The target is a putative cation-transporting ATPase from Bdellovibrio.

Target sequence: MKKLLAVTALLLSQTALAETITYEVEGMHCGSCAKSIKAQVCKMDGLEKCDVTVGKVIVSPKAGSTISQDQIQAAISKAGEYKIINSSKSK

Starting antibody Fv, with heavy (HC) and light (LC) chains each numbered sequentially: VH: EVQLVQSGAEVKKPGSSVKVSCKASGYTFTKYDIHWVRQAPGQGLEWIGEIYARSGYTKYNQKFKDRATLTVDKSTSTAYMELSSLRSEDTAVYYCARLVIISGGPILDVWGQGTLVTVSS VL: DIQMTQSPSSVSASVGDRVTITCKASQSVDDFLAWYQQKPGKSPKLLIYKAVGPQSGVPSRFSDSGSGTDFTLTISSLQPEDFATYFCQQTYGKPYTFGGGTKVEIK

Structure prediction before any mutation:
């Protein structure tokens, strides 16, 4: 019983550790600004989660994928003059 | 307390320029945008443009792009709006305001007291 | 540019009256809509941002409704301090644009 519970707890904890990265974006100060950036960023391959609100881009890579800040910036720049000014990671 | 304190009223001739100052206090000036809005007497509000205090990045209402210049002085936490080639239609109260981003988007939460600019021949 | 059409331009009302002000956008602005109060000789004061609701210290008699293109500000029981001019503003697109204002006057 103890060994089966330990294995189950380990599997559950591994699936709960998806990393989320929040980018603060300069110049994204309107609703249509956020929509344009969302259209460019959230069509990128390799993302499990993608959300864009005014001032922020929030992404989680798929398992086995890496997405760099430079790739996110390149996608943002297709929407206009916007610049990543900060990033933070959670969970 | 967050405050924006603007320079005093000005009387100008047509064809001249005016430079209005907006001194910020009570917050980290370089973390926020300053927006400029004007109001002609008895009229509505008109957005002129914005400046990000850290980088000096600007965006203008196209109506003002050729005549308005927004700048900042980070060392004094002061924003400036210069309007050139003045004409009588530019008579208005000019406001600076701080942009903040809250859940659901951008708002202008703190406004300066306004600066009356009168253009008369 | 997104045009904001505000109505009425003025209203005469008595203390205790219900006042309704509307703004219509020339295209959808989703929930990126703010309401300001401005008293004579003063700067505008943010009253309500649609997506968040009333700002701290705003009396409960102020409420808003709508989304997209049609928005309403309601004052459920007008008080003496509410006689002012009210503006809507969209922050969906740049340039930001304002409604023409509604002057609420004492009857």
């Amino acid at each position: 019983m103890k060994k089966l519970l330990a294995v189950t707890a380990l599997l559950l904890s591994q699936t709960a550790l998806a990393e989320t990265i929040t980018y603060e974006v300069e110049g994204m100060h309107c609703g249509s600004c956020a929509k344009s950036i969302k259209a460019q960023v959230c069509k990128m391959d390799g993302l499990e989660k993608c959300d864009v609100t005014v001032g922020k881009v929030i992404v989680s890579p798929k398992a086995g994928s890496t997405i760099s800040q430079d790739q996110i910036q390149a996608a943002i720049s297709k929407a206009g003059e916007y610049k990543i000014i900060n990033s933070s990671k959670s969970k | 307390e967050v405050q924006l304190v603007q320079s005093g009223a000005e009387v100008k001739k047509p064809g001249s320029s005016v430079k209005v100052s907006c001194k910020a206090s009570g917050y980290t000036f370089t973390k926020y945008d300053i927006h400029w809005v004007r109001q002609a007497p008895g009229q509505g509000l008109e957005w002129i443009g914005e400046i990000y205090a850290r980088s000096g990045y600007t965006k203008y209402n196209q109506k003002f792009k050729d005549r308005a210049t927004l700048t900042v002085d980070k060392s004094t936490s002061t924003a400036y709006m210069e309007l050139s080639s003045l004409r009588s239609e530019d008579t208005a109260v000019y406001y600076c305001a701080r942009l903040v981003i809250i859940s659901g988007g951008p708002i202008l939460d703190v406004w300066g007291q306004g600066t009356l600019v009168t253009v008369s021949s | 540019d997104i045009q904001m059409t505000q109505s009425p331009s003025s209203v005469s009302a008595s203390v205790g009256d219900r006042v309704t002000i509307t703004c219509k956008a020339s295209q959808s602005v989703d929930d990126f809509l703010a309401w300001y109060q401005q008293k004579p000789g003063k700067s505008p004061k943010l009253l309500i941002y649609k997506a968040v609701g009333p700002q701290s210290g705003v009396p409960s008699r102020f409420s808003d409704s709508g989304s997209g293109t049609d928005f309403t500000l309601t004052i459920s029981s007008l008080q003496p301090e509410d006689f002012a001019t009210y503006f809507c503003q969209q922050t969906y697109g740049k340039p930001y644009t304002f409604g023409g204002g509604t002057k609420v006057e004492i009857k």

No binding was measured; all structures and outcomes here are computed predictions.

If isoleucine is put in place of LC Gly93, the target is predicted to find this binder a looser partner. The glycine, in CDR-L3, just brushes target Cys30 and Ser32. A branched side chain may not fit there, although the mutant cannot be placed reliably on the target. The starting design stays.

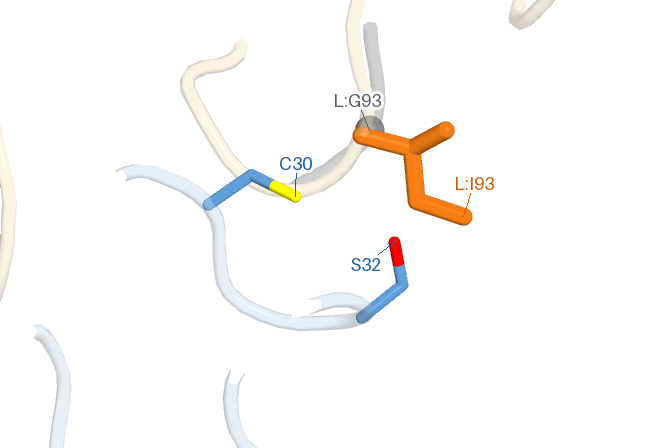
Isoleucine (orange) in place of LC Gly93 (gray), laid onto the earlier pose, with target Cys30 and Ser32 (blue). Dashes in these pictures mark polar contacts in a single prediction; the description keeps to bonds found in a majority of the models.

Applied to the starting design, isoleucine in place of HC Tyr52 strongly favors predicted binding. This CDR-H2 tyrosine rests against target Glu26 and Ile85; isoleucine keeps only Glu26. HC Ser55 loses its hydrogen bond to target Glu26, but HC Arg54 gains a salt bridge to that glutamate and HC Tyr57 settles against target Glu81. The smaller side chain may let the loop seat better. This becomes the best design so far.

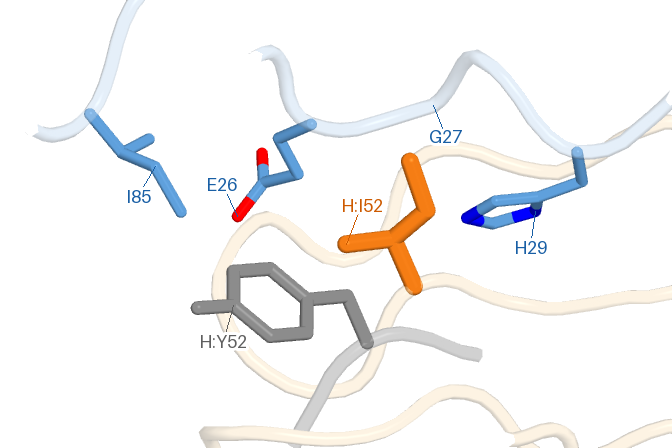
Isoleucine in place of HC Tyr52, with target Glu26, Gly27, His29 and Ile85.

Against the best design so far, the mutant with glutamate in place of HC Leu99 loses heavily on predicted affinity. The leucine, in CDR-H3, lies against target His29, whereas the mutant has no dependable pose. Burying a charge at a nonpolar contact is a plausible cost. Leucine stays.

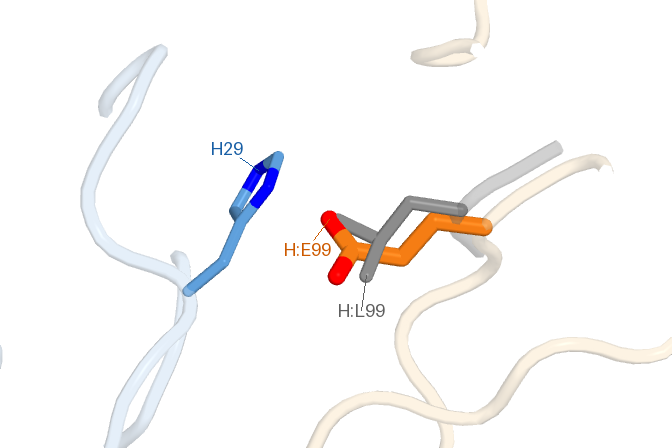
Glutamate in place of HC Leu99, with target His29.

Consider phenylalanine in place of HC Leu99. Relative to the best design so far, modelled affinity is lowered. Both side chains touch target His29, so the contacts alone do not explain the loss; a rigid ring may suit the space less well. The mutation is dropped.

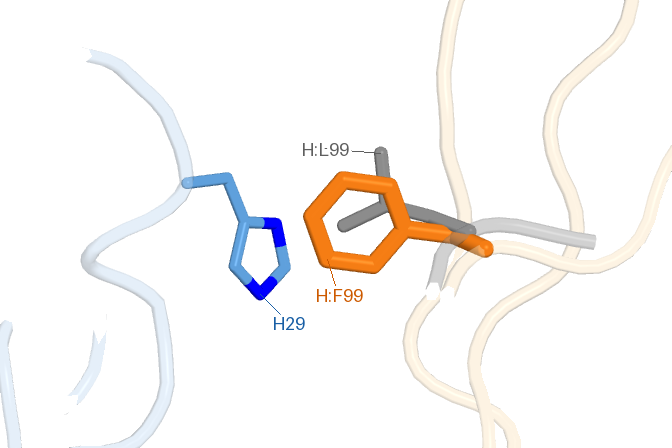
Phenylalanine in place of HC Leu99, with target His29.

If glycine is introduced in place of HC Pro106, the target is expected to find the binder a much looser partner. This CDR-H3 proline presses on target His29 and Val54, and without it the binding pose is uncertain. Glycine removes both the ring's surface and its restraint on the backbone, and either could matter. Proline is retained.

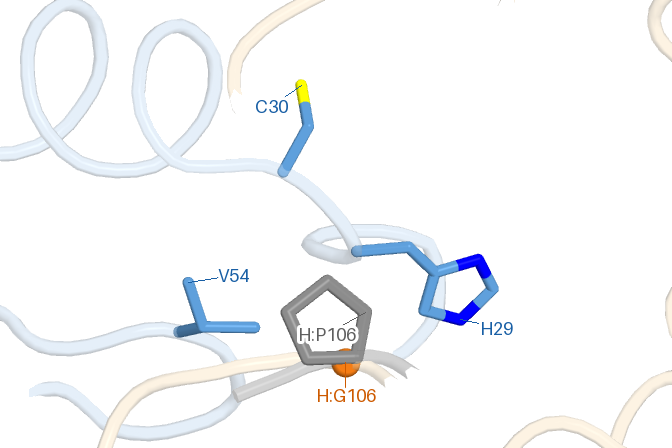
Glycine in place of HC Pro106, with target His29, Cys30 and Val54.

Applied to the best design so far, phenylalanine in place of LC Lys94 favors predicted binding. The CDR-L3 lysine lies along target His29 and Cys30. Phenylalanine preserves those contacts and also reaches target Cys33, in a helix. An uncharged ring probably complements the histidine and the sulfur-bearing side chains better than a flexible, charged chain does. The mutation is carried forward.

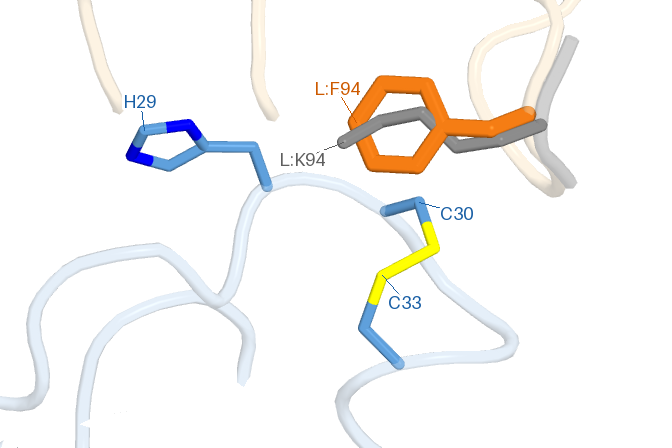
Phenylalanine in place of LC Lys94, with target His29, Cys30 and Cys33.

Against this updated design, the mutant with glycine in place of HC Ile101 loses by a wide margin on computed affinity. The CDR-H3 isoleucine meets target Val54, while glycine holds no lasting contact. Separating these aliphatic surfaces likely sacrifices hydrophobic burial, and the loop may slacken too. Isoleucine stays.

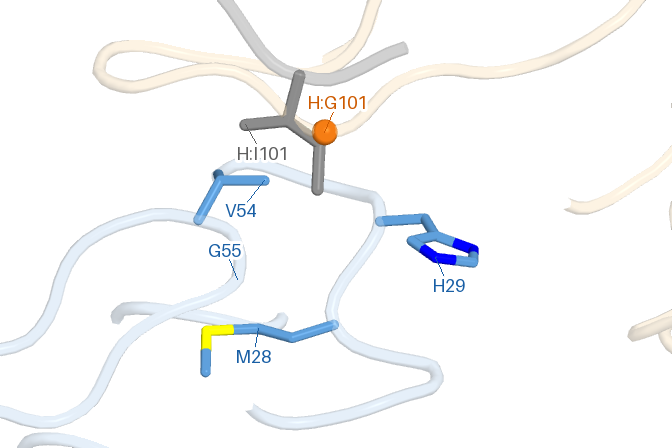
Glycine in place of HC Ile101, with target Met28, His29, Val54 and Gly55.

Consider isoleucine in place of LC Asp30. Predicted affinity is neither appreciably raised nor lowered. The salt bridge from this CDR-L1 aspartate to target Lys35 disappears, isoleucine makes no steady contact, and LC Tyr92 stops leaning on that lysine. The ion pair may contribute little, as is common where water competes for the charges. The mutation is not adopted.

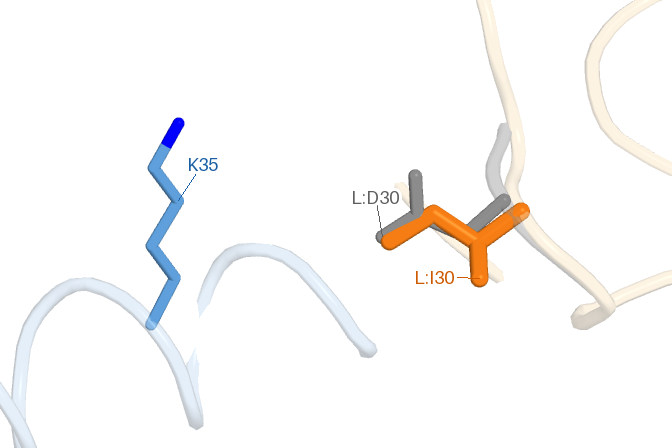
Isoleucine in place of LC Asp30, with target Lys35.

If lysine is engineered in place of HC Arg54, the target is predicted to find an essentially unchanged partner. The CDR-H2 arginine pairs with target Glu26 but also sits near the positive charge of target Lys83. Lysine has no persistent contact, and HC Ser55 regains its hydrogen bond to target Glu26. That bond and reduced repulsion may offset the lost salt bridge. Arginine remains.

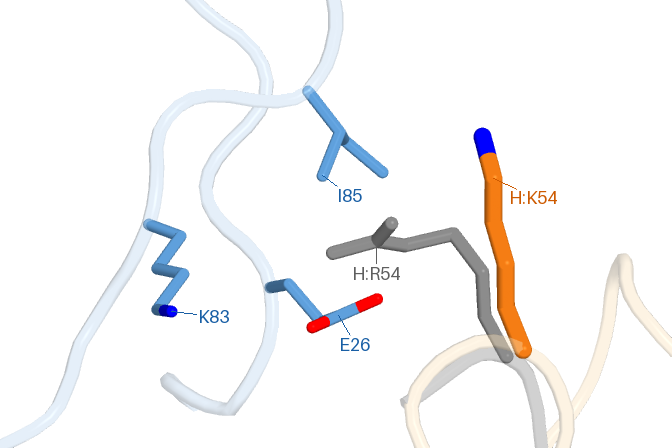
Lysine in place of HC Arg54, with target Glu26, Lys83 and Ile85.

Applied to the best design so far, tyrosine in place of HC Leu99 strongly disfavors modelled binding. Tyrosine maintains the contact with target His29, and HC Glu50 now packs against that histidine too, so lost contact is not the explanation. Together with glutamate and phenylalanine, this suggests a site suited to a nonpolar side chain of moderate size. Leucine is kept.

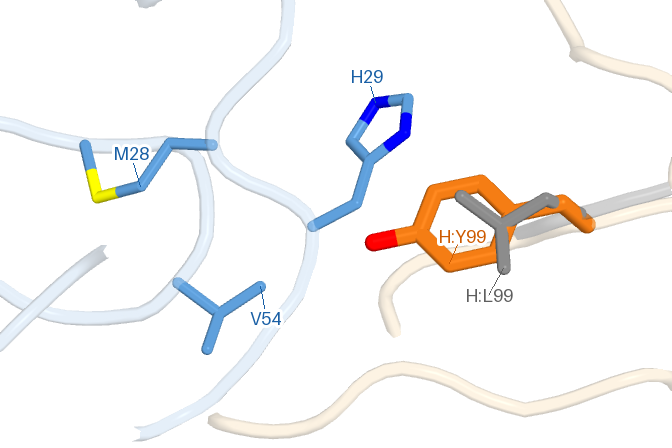
Tyrosine in place of HC Leu99, with target Met28, His29 and Val54.

Against the best design so far, glycine in place of HC Pro106, now alongside LC Phe94, again loses heavily on predicted affinity. This time the mutant can be placed, and glycine only grazes target His29 and Val54, where proline fits closely. This supports a packing role for the ring, which stays.

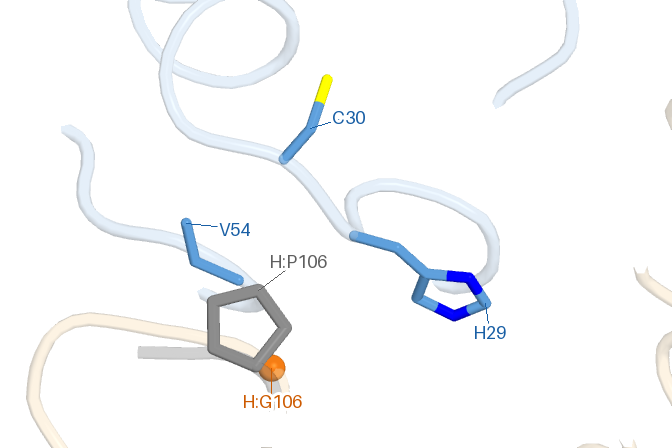
Glycine in place of HC Pro106, shown with target His29, Cys30 and Val54.

Consider serine in place of LC Phe32. Relative to the best design so far, computed affinity is lowered. The CDR-L1 ring covers target Gly31 and Val54, whereas serine merely skims Gly31. A small polar group seems unable to replace that broad nonpolar face, and the mutant is set aside.

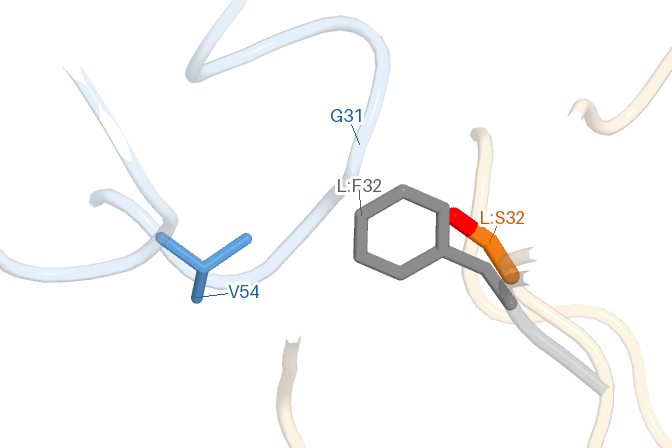
Serine in place of LC Phe32, with target Gly31 and Val54.

If arginine is put in place of HC Ser55, the target is expected to find a tighter partner. In the best design so far, this CDR-H2 serine scarcely reaches target Glu26. Arginine forms a salt bridge with that strand residue and lies against target Lys83. Its reach to the carboxylate apparently outweighs any repulsion from the lysine. The mutation is carried forward.

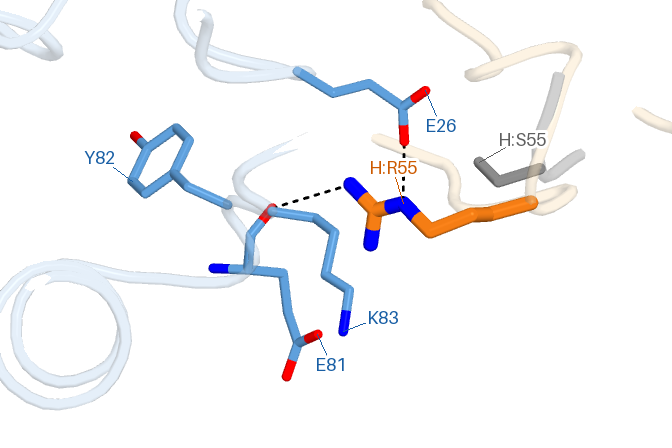
Arginine in place of HC Ser55, with target Glu26, Glu81, Tyr82 and Lys83.

Applied to this new design, asparagine in place of HC Pro106 disfavors predicted binding. Asparagine still touches target Val54, but trades packing on target His29 for a hydrogen bond to its backbone. The polar bond seems not to repay the loss of proline's shape and rigidity. Proline stays.

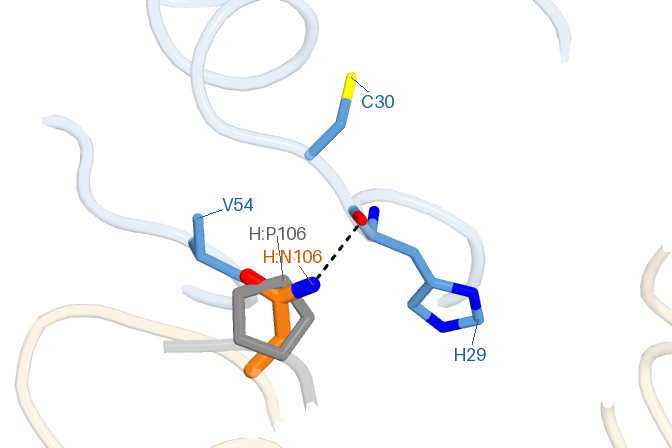
Asparagine in place of HC Pro106, with target His29, Cys30 and Val54.

Against the best design so far, the mutant with threonine in place of HC Ala53 roughly ties on modelled affinity. Although the position lies between contacting residues of CDR-H2, neither side chain steadily engages the target, which probably explains the indifference. Alanine is retained.

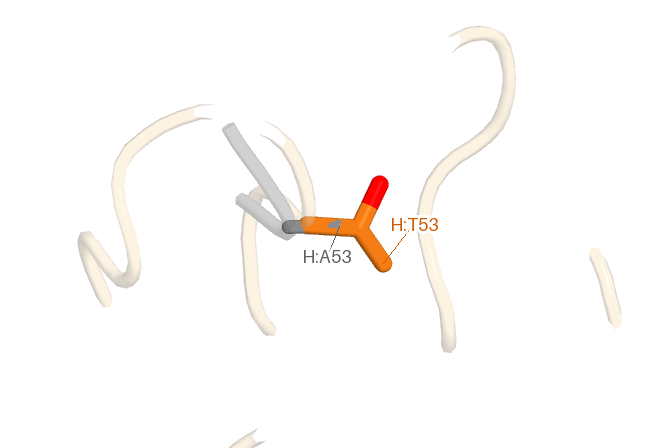
Threonine in place of HC Ala53, with no target residue close enough to draw.

Consider valine in place of LC Phe94. Relative to the best design so far, predicted affinity is lowered. Phenylalanine spans target His29, Cys30 and Cys33, while valine reaches only Cys30. Read alongside the original lysine, this suggests that the position rewards reach and breadth as well as nonpolar character. Phenylalanine stays.

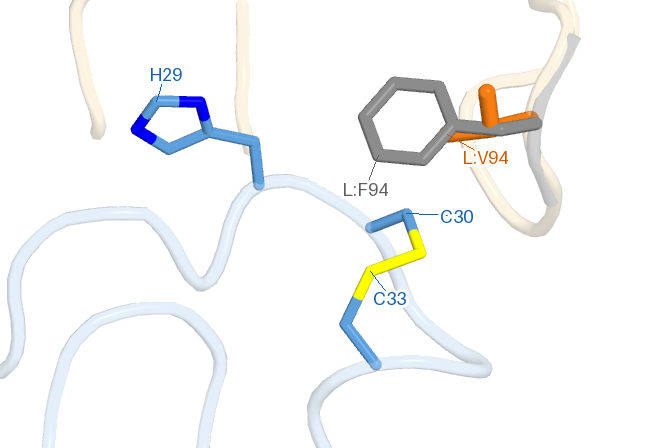
Valine in place of LC Phe94, with target His29, Cys30 and Cys33.

The best design overall carries isoleucine in place of HC Tyr52, arginine in place of HC Ser55 and phenylalanine in place of LC Lys94. Its interface is modelled with confidence, and it is predicted to bind far better than the start.

Final sequence: VH: EVQLVQSGAEVKKPGSSVKVSCKASGYTFTKYDIHWVRQAPGQGLEWIGEIIARRGYTKYNQKFKDRATLTVDKSTSTAYMELSSLRSEDTAVYYCARLVIISGGPILDVWGQGTLVTVSS VL: DIQMTQSPSSVSASVGDRVTITCKASQSVDDFLAWYQQKPGKSPKLLIYKAVGPQSGVPSRFSDSGSGTDFTLTISSLQPEDFATYFCQQTYGFPYTFGGGTKVEIK

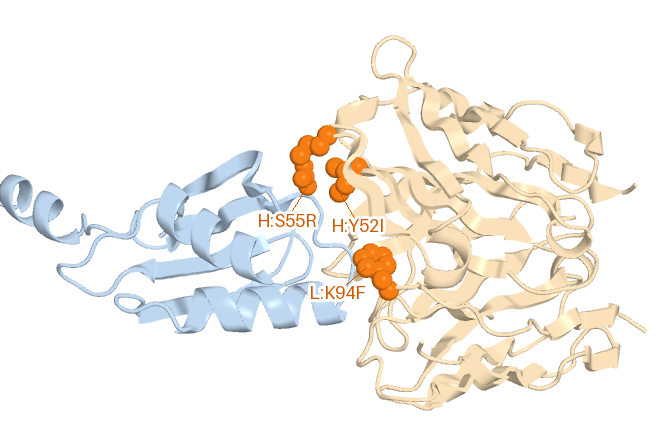
The final complex, with the target pale blue, the binder pale orange and side chains that differ from the start as orange spheres.

The predictions favor a binder that fits closely around target His29 and Val54, using leucine at HC 99, isoleucine at HC 101, proline at HC 106 and phenylalanine at LC 32. An aromatic ring at LC 94 extends this surface over target Cys30 and Cys33. Hydrogen bonds accompany the packing, from HC Asp33, HC Glu50 and LC Tyr96 to target His29, and from the backbone of LC Thr91 and Tyr92 to the target helix at Gly31 and Ser32, although no mutant tests these residues. Near target Glu26, the favored arrangement is an aliphatic residue at HC 52 and a long, positive side chain at HC 55.

HC 53, HC 54 and LC 30 tolerate the replacements tried, so not every salt bridge is essential to predicted binding. What the predictions discourage is a negative charge or an aromatic ring at HC 99, a bulky residue at LC 93, loss of the proline at HC 106, and small side chains at HC 101, LC 32 or LC 94.